The target was a bacterial RTX toxin-activating lysine-acyltransferase.

Target sequence: MNSRPPPADQQIGYFEALGMLTELALHSALHRNWFVADIGINLVPALRTGQCKIYFDEHRMPTSFATWALVHDDDHKALRNHGRTPPPDRWASGAHLWFIDVVAPFGNVREIVRDLQRRHFPHLPVAHAVRRNVDGSMRRIQTWHNAMARHDQADGGLRPPAGQQAGMPGRSGTLRRQDR

Starting nanobody (VHH), numbered sequentially along the chain: QVQLQESGGGLVQAGGSLRLSCAASGRTVSDLIMGWYRQAPGKEREFVATIFFGDLTSYADSVKGRFTISRDNAKNTVYLQMNSLKPEDTAVYYCAAREVDYNTAGLGRLSMDYWGQGTQVTVSS

Predicted complex (target, then binder):
């Protein structure tokens, strides 16, 4: 039976994860208006690089997810200045942490960001996100500071973690994100 | 349990080519994120190339355009084709692999779970 969500402590495969992300996106005002191509631009690279976490309730039902990219300076500037999601081959190219989509229709965005910064990225002093209007246009840049790492460097000063790769040029389409 | 065995290293003249192989057992290479790393004497291990799901690839800047990572699912093997070799490419090359689990994310992606024993590449001038 391949349609039931697995228990929270079991490994979730790529296609199961894509299904869960897509189902959660249907409950998001911003994401429900995505084209199918937006799944390919915003979710597929996160899943292929393993830069995604899915959260579950006590009944083992998905409640929320976050996707992120660790990018080099050029894509960091493109996100900051234009809200432009990196092309698929550059989602793991550097040390600038960007939350690309945080979708929590049945969860809590603040708790997700806290979990990611404290448990998964404790050595990165900052994380960024593009806050978008419902139509997907850039509204502003959100920055979260990690107090345990902040005294060393505020912006992008940490070395890339092991396993970070330089990417190839690519295209990103319309981005939409909901941060509630 | 995944085991990784590198082969194909050796001595080559500058400007030459080598192809490294990484044979995997215990798991299908198409279900893993796999990569190549290298360590020169006295230096830290550095990233060279990764192949992700769907044959999405990424390279270190120092090897772009010269090295190509690829996968052969029938042989359960990942390759690193190294062209236009330079003396600075001299290192022990390691194959590495990682499983992906979307409910424990973050730190698992940043580190490789399995490592080969390495193969020496020496590029003479």

Every structure and binding effect described here was predicted by computation, not measured.

Round 1 tested Arg109Tyr in the binder's CDR3, where the arginine only grazed target Leu70 and Gln165. The substitution was predicted to be about neutral with respect to affinity. In a shifted pose, the tyrosine lay against target Phe121, and binder Phe53 gained a backbone-to-backbone hydrogen bond with target Arg48. These contacts brought no clear benefit, and the starting design remained the parent sequence.

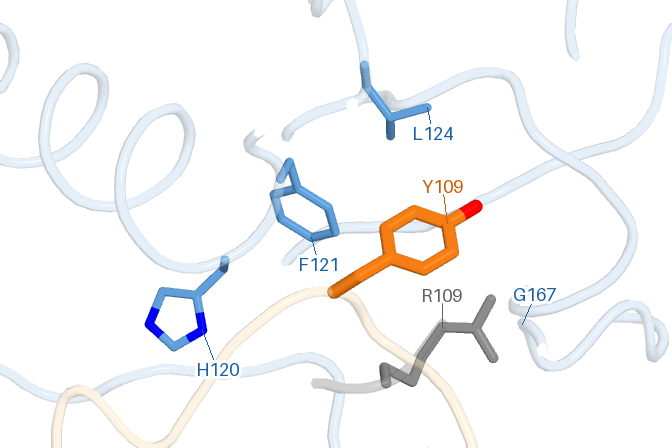
Arg109Tyr near target His120, Phe121 and Leu124, with the old binder laid onto the new pose, the old side chain gray, the new one orange and target residues blue. The close-ups each come from a single predicted structure, whose polar contacts are dashed; the text goes by what most predictions agree on, which may be fewer bonds.

Round 2 combined Arg98Phe and Tyr102Phe in CDR3. Arg98 had hydrogen-bonded to the backbone of target Thr49. Tyr102 had nestled among target Ile12, Gly13, Tyr14, Ala17, Leu47, Cys52 and Ile54, bonding through its hydroxyl to the Leu47 backbone and through its main chain to that of Ile54. The pair was expected to lower affinity. No reliable pose emerged. Phenylalanine could supply neither side-chain hydrogen bond, a plausible cost at either position.

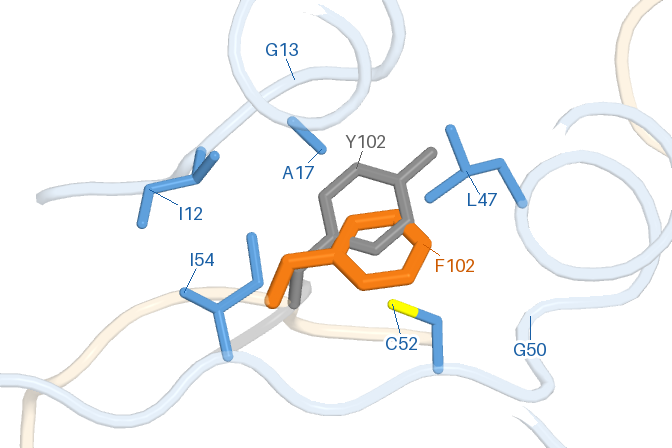
Tyr102Phe among target Ile12, Ala17, Leu47, Cys52 and Ile54.

Round 3 paired Ile33Arg in CDR1 with Phe52Met in CDR2, replacing residues that both rested on target Thr49. With these edits, the computed affinity fell sharply. The binder could not be placed with confidence. Adding a charge and removing a ring may have spoiled the nonpolar cover over the threonine, though the two effects were not separated.

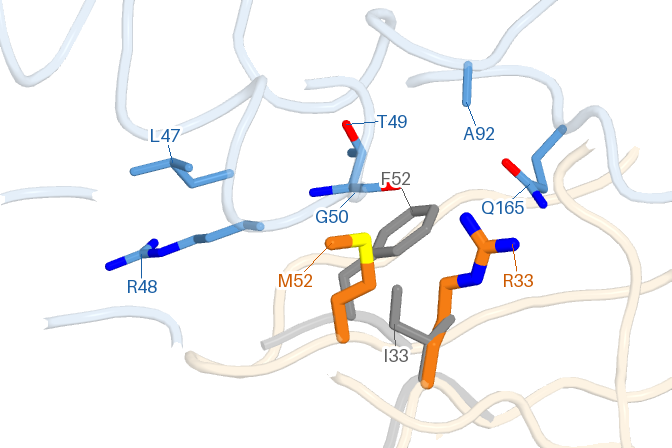
Ile33Arg and Phe52Met, laid onto the earlier design's pose, near target Arg48, Thr49 and Gly50.

Round 4 tried Arg109Pro, again replacing the arginine that brushed target Leu70 and Gln165. The substitution was roughly neutral for predicted affinity, and the parent sequence stood. The pose moved and the proline settled on target Leu70. Tolerance of residues as different as arginine, tyrosine and proline suggested that little depended on this side chain.

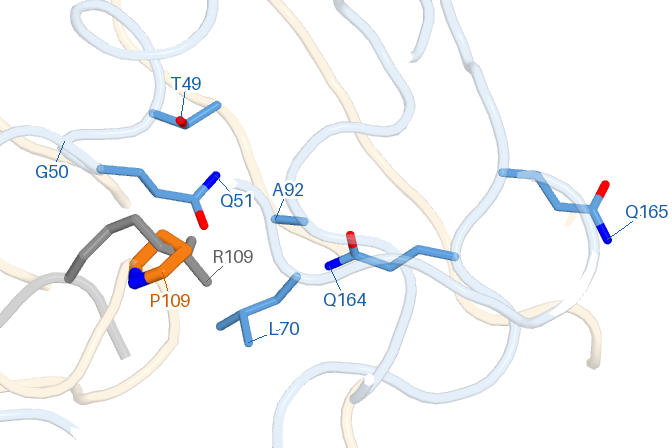
Arg109Pro near target Gln51, Leu70 and Gln165.

Round 5 made the single edit Tyr102Thr, at the ring held between target Ile12, Ala17, Leu47, Cys52 and Ile54. Tyr102Thr in the binder was expected to lower affinity greatly. No dependable pose was found. Threonine has a hydroxyl, but was probably too short to fill this largely hydrophobic pocket or reach the backbone of target Leu47.

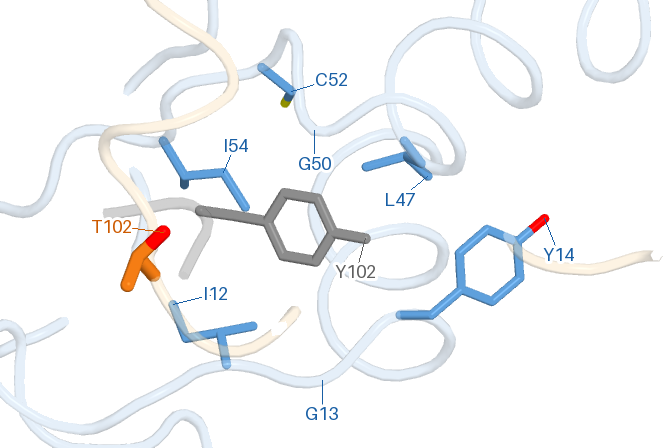
Tyr102Thr, laid onto the earlier design's pose, among target Ile12, Tyr14, Leu47 and Ile54.

Round 6 tested Asn103Thr in CDR3, where the asparagine leaned on target Ile12 and hydrogen-bonded to the backbone of target Gln10. With Asn103Thr, the predicted affinity rose, and the variant became the parent sequence. Threonine kept the Ile12 contact without the hydrogen bond, and in the adjusted pose binder Ala105 replaced Leu107 against target His120. A compact, branched side chain bearing a methyl group may have suited the neighboring isoleucine better than an amide did.

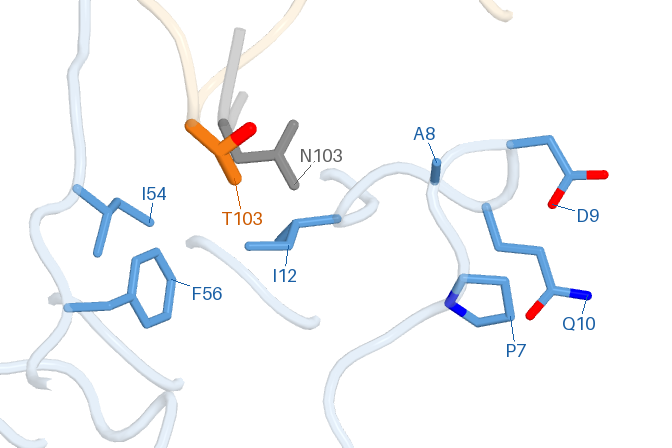
Asn103Thr beside target Gln10, Ile12 and Phe56.

Round 7 combined Gly54Lys in CDR2 with Thr103Asp. The glycine had scarcely reached target Arg48, while the threonine sat on target Ile12. The substitutions strongly reduced modelled affinity. Lys54 lay against target Tyr14 and Arg48, Asp103 met target Ile12 and Phe56, and binder Phe53 lost contact with target Tyr14 as the pose changed. A positive charge beside an arginine, or a carboxylate against nonpolar side chains, could each have been responsible.

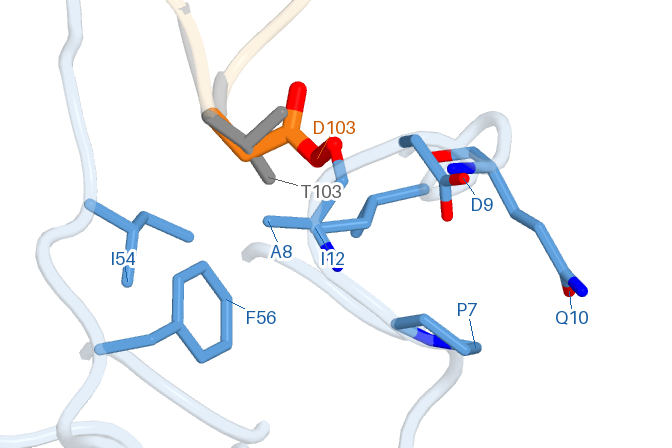
Thr103Asp beside target Gln10, Ile12 and Phe56.

Round 8 paired Gly54Phe with Arg109Tyr. In the parent sequence, Gly54 lay at the fringe of target Arg48 and Arg109 rested on target His123. The pair was expected to raise affinity, and both edits were carried forward. Phe54 packed against target Tyr14, Phe15 and Arg48, whereas Tyr109 only skimmed target Leu70, Phe121 and His123. In the new pose, binder Thr103 reached target Pro6 and binder Leu107 reached target Pro122, while binder Phe53 left target Tyr14. Because Arg109Tyr alone had been neutral in the starting design, the likelier source of the gain was Phe54, which brought an uncharged ring to an aromatic patch.

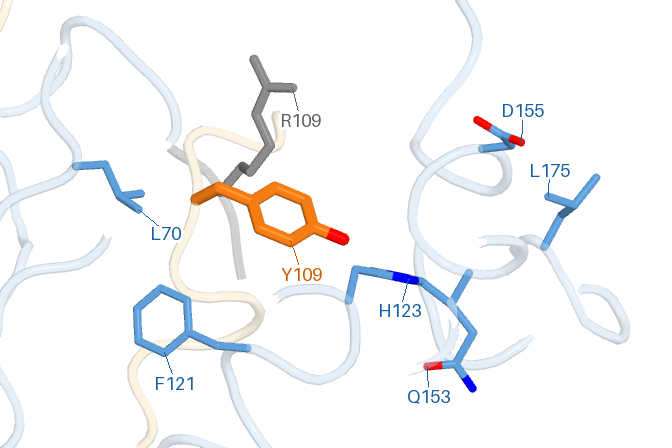
Arg109Tyr near target Leu70, Phe121 and His123.

Round 9 tested Leu56Thr in CDR2 with Tyr109Thr. Leu56 had lain across target Arg48, Pro88 and Asp89, and Tyr109 had lightly touched target Leu70, Phe121 and His123. With these edits, the computed affinity fell. The pose shifted, leaving Thr56 barely in reach of target Arg48 and Pro88 and Thr109 against target Leu70, while binder Thr103 lost target Pro6. Poorer packing by the shorter residue at 56 was a plausible cause, although this round did not isolate it.

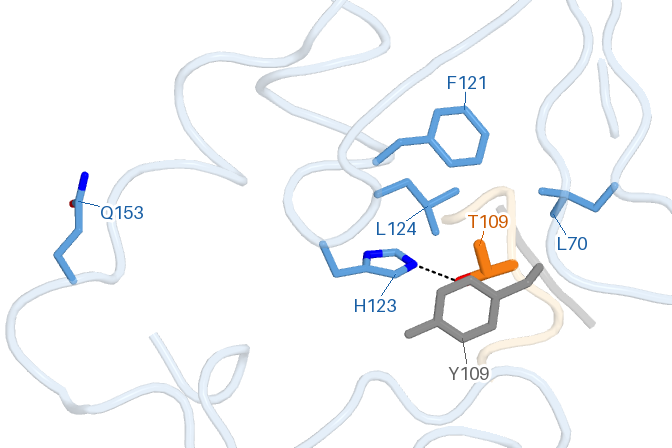
Tyr109Thr near target Leu70, Phe121 and His123.

Round 10 made the CDR3 edit Asp113Glu, at a residue in marginal contact with target Ala166 and Gly167. The substitution was predicted to be about neutral for affinity and was not kept. Glutamate found no steady partner, and in the altered pose binder Ala105 came away from target Lys53, Trp68 and His120. A swap that preserved charge at the edge of the interface probably mattered little.

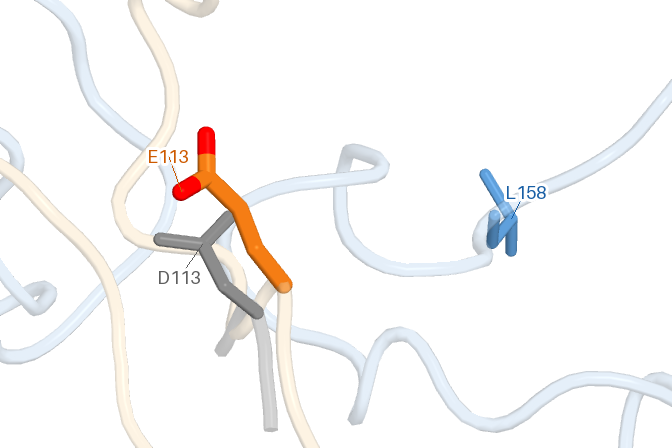
Asp113Glu with target Leu158.

Round 11 combined Val100Ile and Asp101Ser in CDR3. The valine had sat on target Gly50, and the aspartate had grazed target Gln11. These edits were expected to leave affinity essentially intact, and the parent sequence was unchanged. Ile100 still covered target Gly50, Ser101 brushed target Cys52, and binder Ala105 shifted off target Lys53 and Trp68. One edit was conservative and the other removed only a faint contact, which may explain the tolerance.

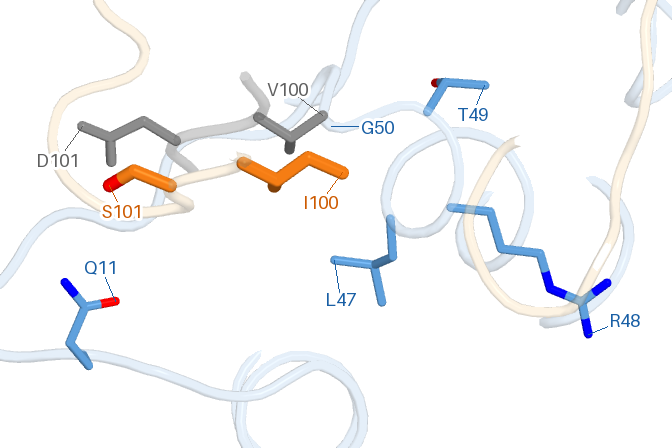
Val100Ile and Asp101Ser near target Gln11, Thr49 and Gly50.

Round 12 paired Ile33Tyr with Ala105Asn. Ile33 had pressed on target Thr49, and Ala105, in CDR3, on target Lys53, Trp68 and His120. With both edits, the predicted affinity fell steeply. There was no trustworthy pose to inspect. Each new side chain was larger and more polar, so crowding at either site was possible.

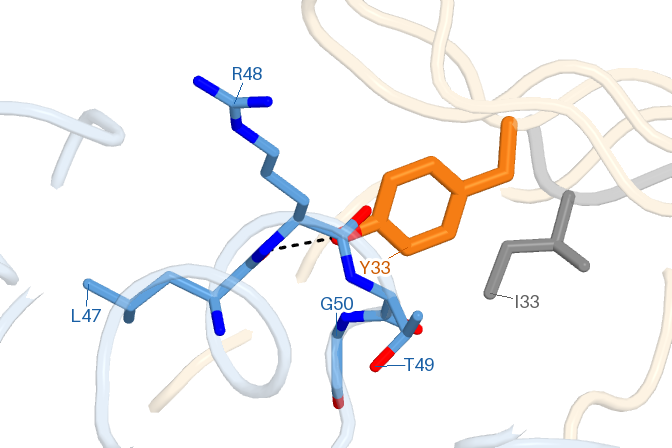
Ile33Tyr near target Arg48, Thr49 and Gly50.

Round 13 tested Tyr102Leu with Leu107Thr in CDR3. Tyr102 had occupied the pocket of target Ile12, Ala17, Leu47, Cys52 and Ile54, and Leu107 had rested on target Pro122. The substitutions greatly reduced computed affinity. Leu102 kept the main-chain hydrogen bond with target Ile54, but packed only against Cys52 and made no bond to Leu47. Thr107 just reached target His120. The displaced pose added a salt bridge between binder Glu44 and target Arg176, which evidently did not compensate. The loss fitted a need for tyrosine at 102, as in round 5, though Leu107Thr may have contributed.

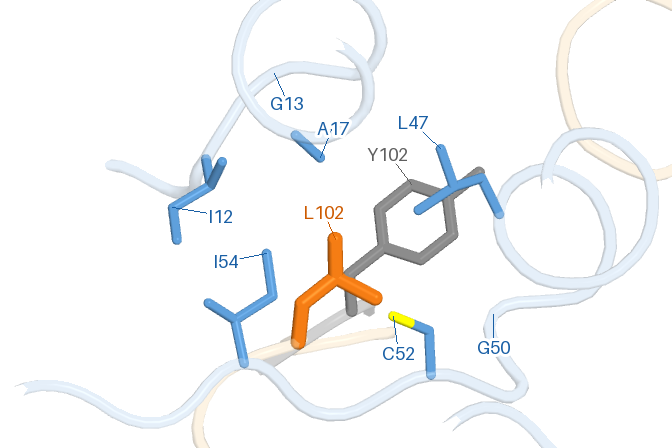
Tyr102Leu among target Ile12, Ala17, Leu47, Cys52 and Ile54.

Round 14 combined Ser58Tyr in CDR2 with Met112Tyr in CDR3. Ser58 had made glancing contact with target Asp89 and Ala92, and Met112 had no consistent partner on the target. The pair was expected to lower affinity substantially. Tyr58 lay on target Asp89 and Ala92 and hydrogen-bonded to the backbone of target Trp91, while Tyr112 grazed target Pro169. Binder Leu56 slipped off target Pro88 as the pose moved. The added bulk may have unseated CDR2, but the contacts did not explain so large a loss.

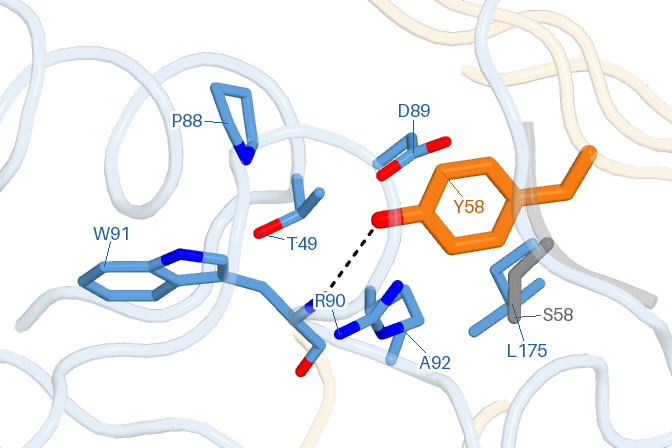
Ser58Tyr near target Pro88, Asp89, Trp91 and Ala92.

Round 15 tried Leu56Val alone, at the leucine spanning target Arg48, Pro88 and Asp89. With Leu56Val, the modelled affinity fell. Valine retained only a faint contact with target Arg48. The shift also reached CDR3, where binder Gly106 and Gly108 lost their backbone hydrogen bonds to target His120, and binder Leu107 left target Pro122. Valine is nonpolar but as short as the threonine of round 9, so the leucine's reach appeared to matter.

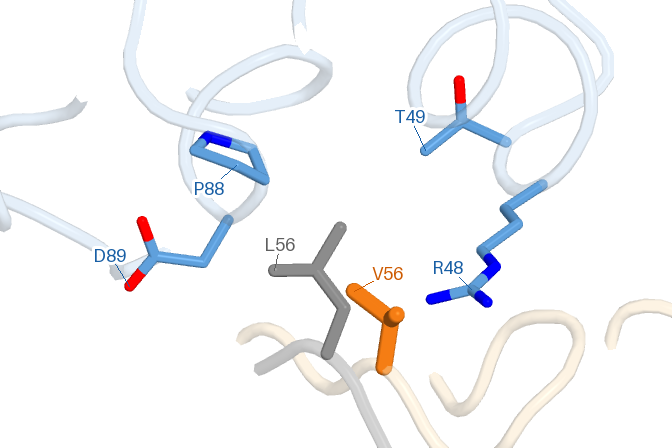
Leu56Val near target Arg48, Thr49, Pro88 and Asp89.

Round 16 tested Phe52Arg, at the CDR2 ring lying on target Thr49. The substitution sharply reduced predicted affinity. Arginine still contacted Thr49, but the pose changed. Backbone hydrogen bonds from binder Phe53 to target Arg48 and from binder Thr104 to target His120 disappeared, as did the contact of binder Ala105 with target Lys53. The ring probably seated the binder in a way that a flexible, charged chain could not.

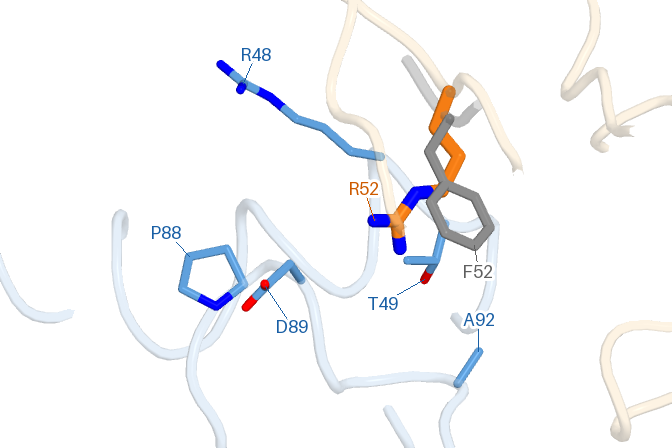
Phe52Arg near target Arg48, Thr49 and Asp89.

Round 17 made the CDR2 edit Phe53Leu, where the phenylalanine packed against target Arg48 and shared a main-chain hydrogen bond with it. Phe53Leu in the binder was expected to raise affinity, and the variant became the parent sequence. Leucine preserved both interactions, while binder Val100 lost contact with target Gly50 in the shifted pose. The contacts did not account for the gain, although a smaller side chain may have fitted more easily beside binder Phe54.

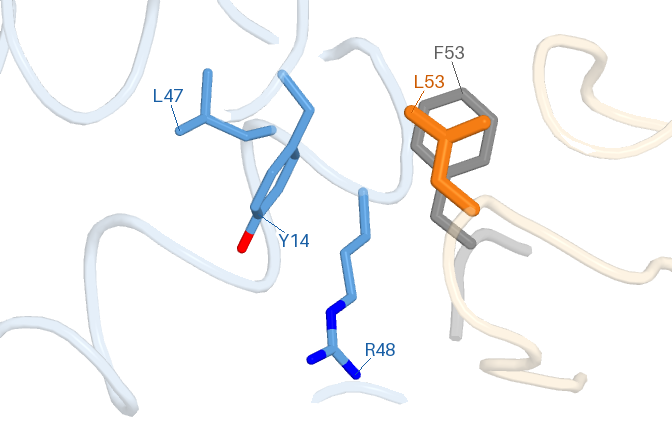
Phe53Leu near target Tyr14, Leu47 and Arg48.

The round 17 variant ranked best overall, with a confidently modelled interface and predicted binding far better than that of the starting design. It carried Phe53Leu, Gly54Phe, Asn103Thr and Arg109Tyr.

Final sequence: QVQLQESGGGLVQAGGSLRLSCAASGRTVSDLIMGWYRQAPGKEREFVATIFLFDLTSYADSVKGRFTISRDNAKNTVYLQMNSLKPEDTAVYYCAAREVDYTTAGLGYLSMDYWGQGTQVTVSS

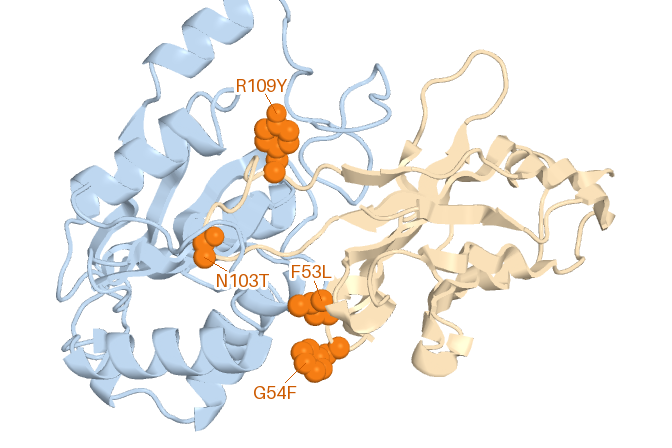
The whole final complex, with the target pale blue, the binder pale orange and the side chains that differ from the start as orange spheres.

Against this target, the predictions favored a tyrosine at binder position 102, with its ring in the pocket of target Ile12, Ala17, Leu47, Cys52 and Ile54 and its hydroxyl bonded to the Leu47 backbone. Next to it they preferred threonine over asparagine at 103, against target Pro6, Ile12 and Phe56. They also favored nonpolar side chains around target Arg48 and Thr49: binder Ile33 and Phe52 on the threonine, and leucine at 53 on the arginine. An aromatic ring at binder position 54 extended this cover to target Tyr14 and Phe15, and leucine at 56 was long enough to reach target Pro88 and Asp89. In the final model, the backbone of binder Thr104, Gly106 and Gly108 held target His120, with binder Leu107 on target Pro122.

Binder positions 100, 101, 109 and 113 accepted some variation with little predicted effect. The predictions disfavored replacing binder Tyr102, shortening Leu56 or putting arginine at 52. On the weaker evidence of paired edits, they also argued against charges at binder positions 33, 54 and 103, and against larger side chains at 33, 58, 105 and 112.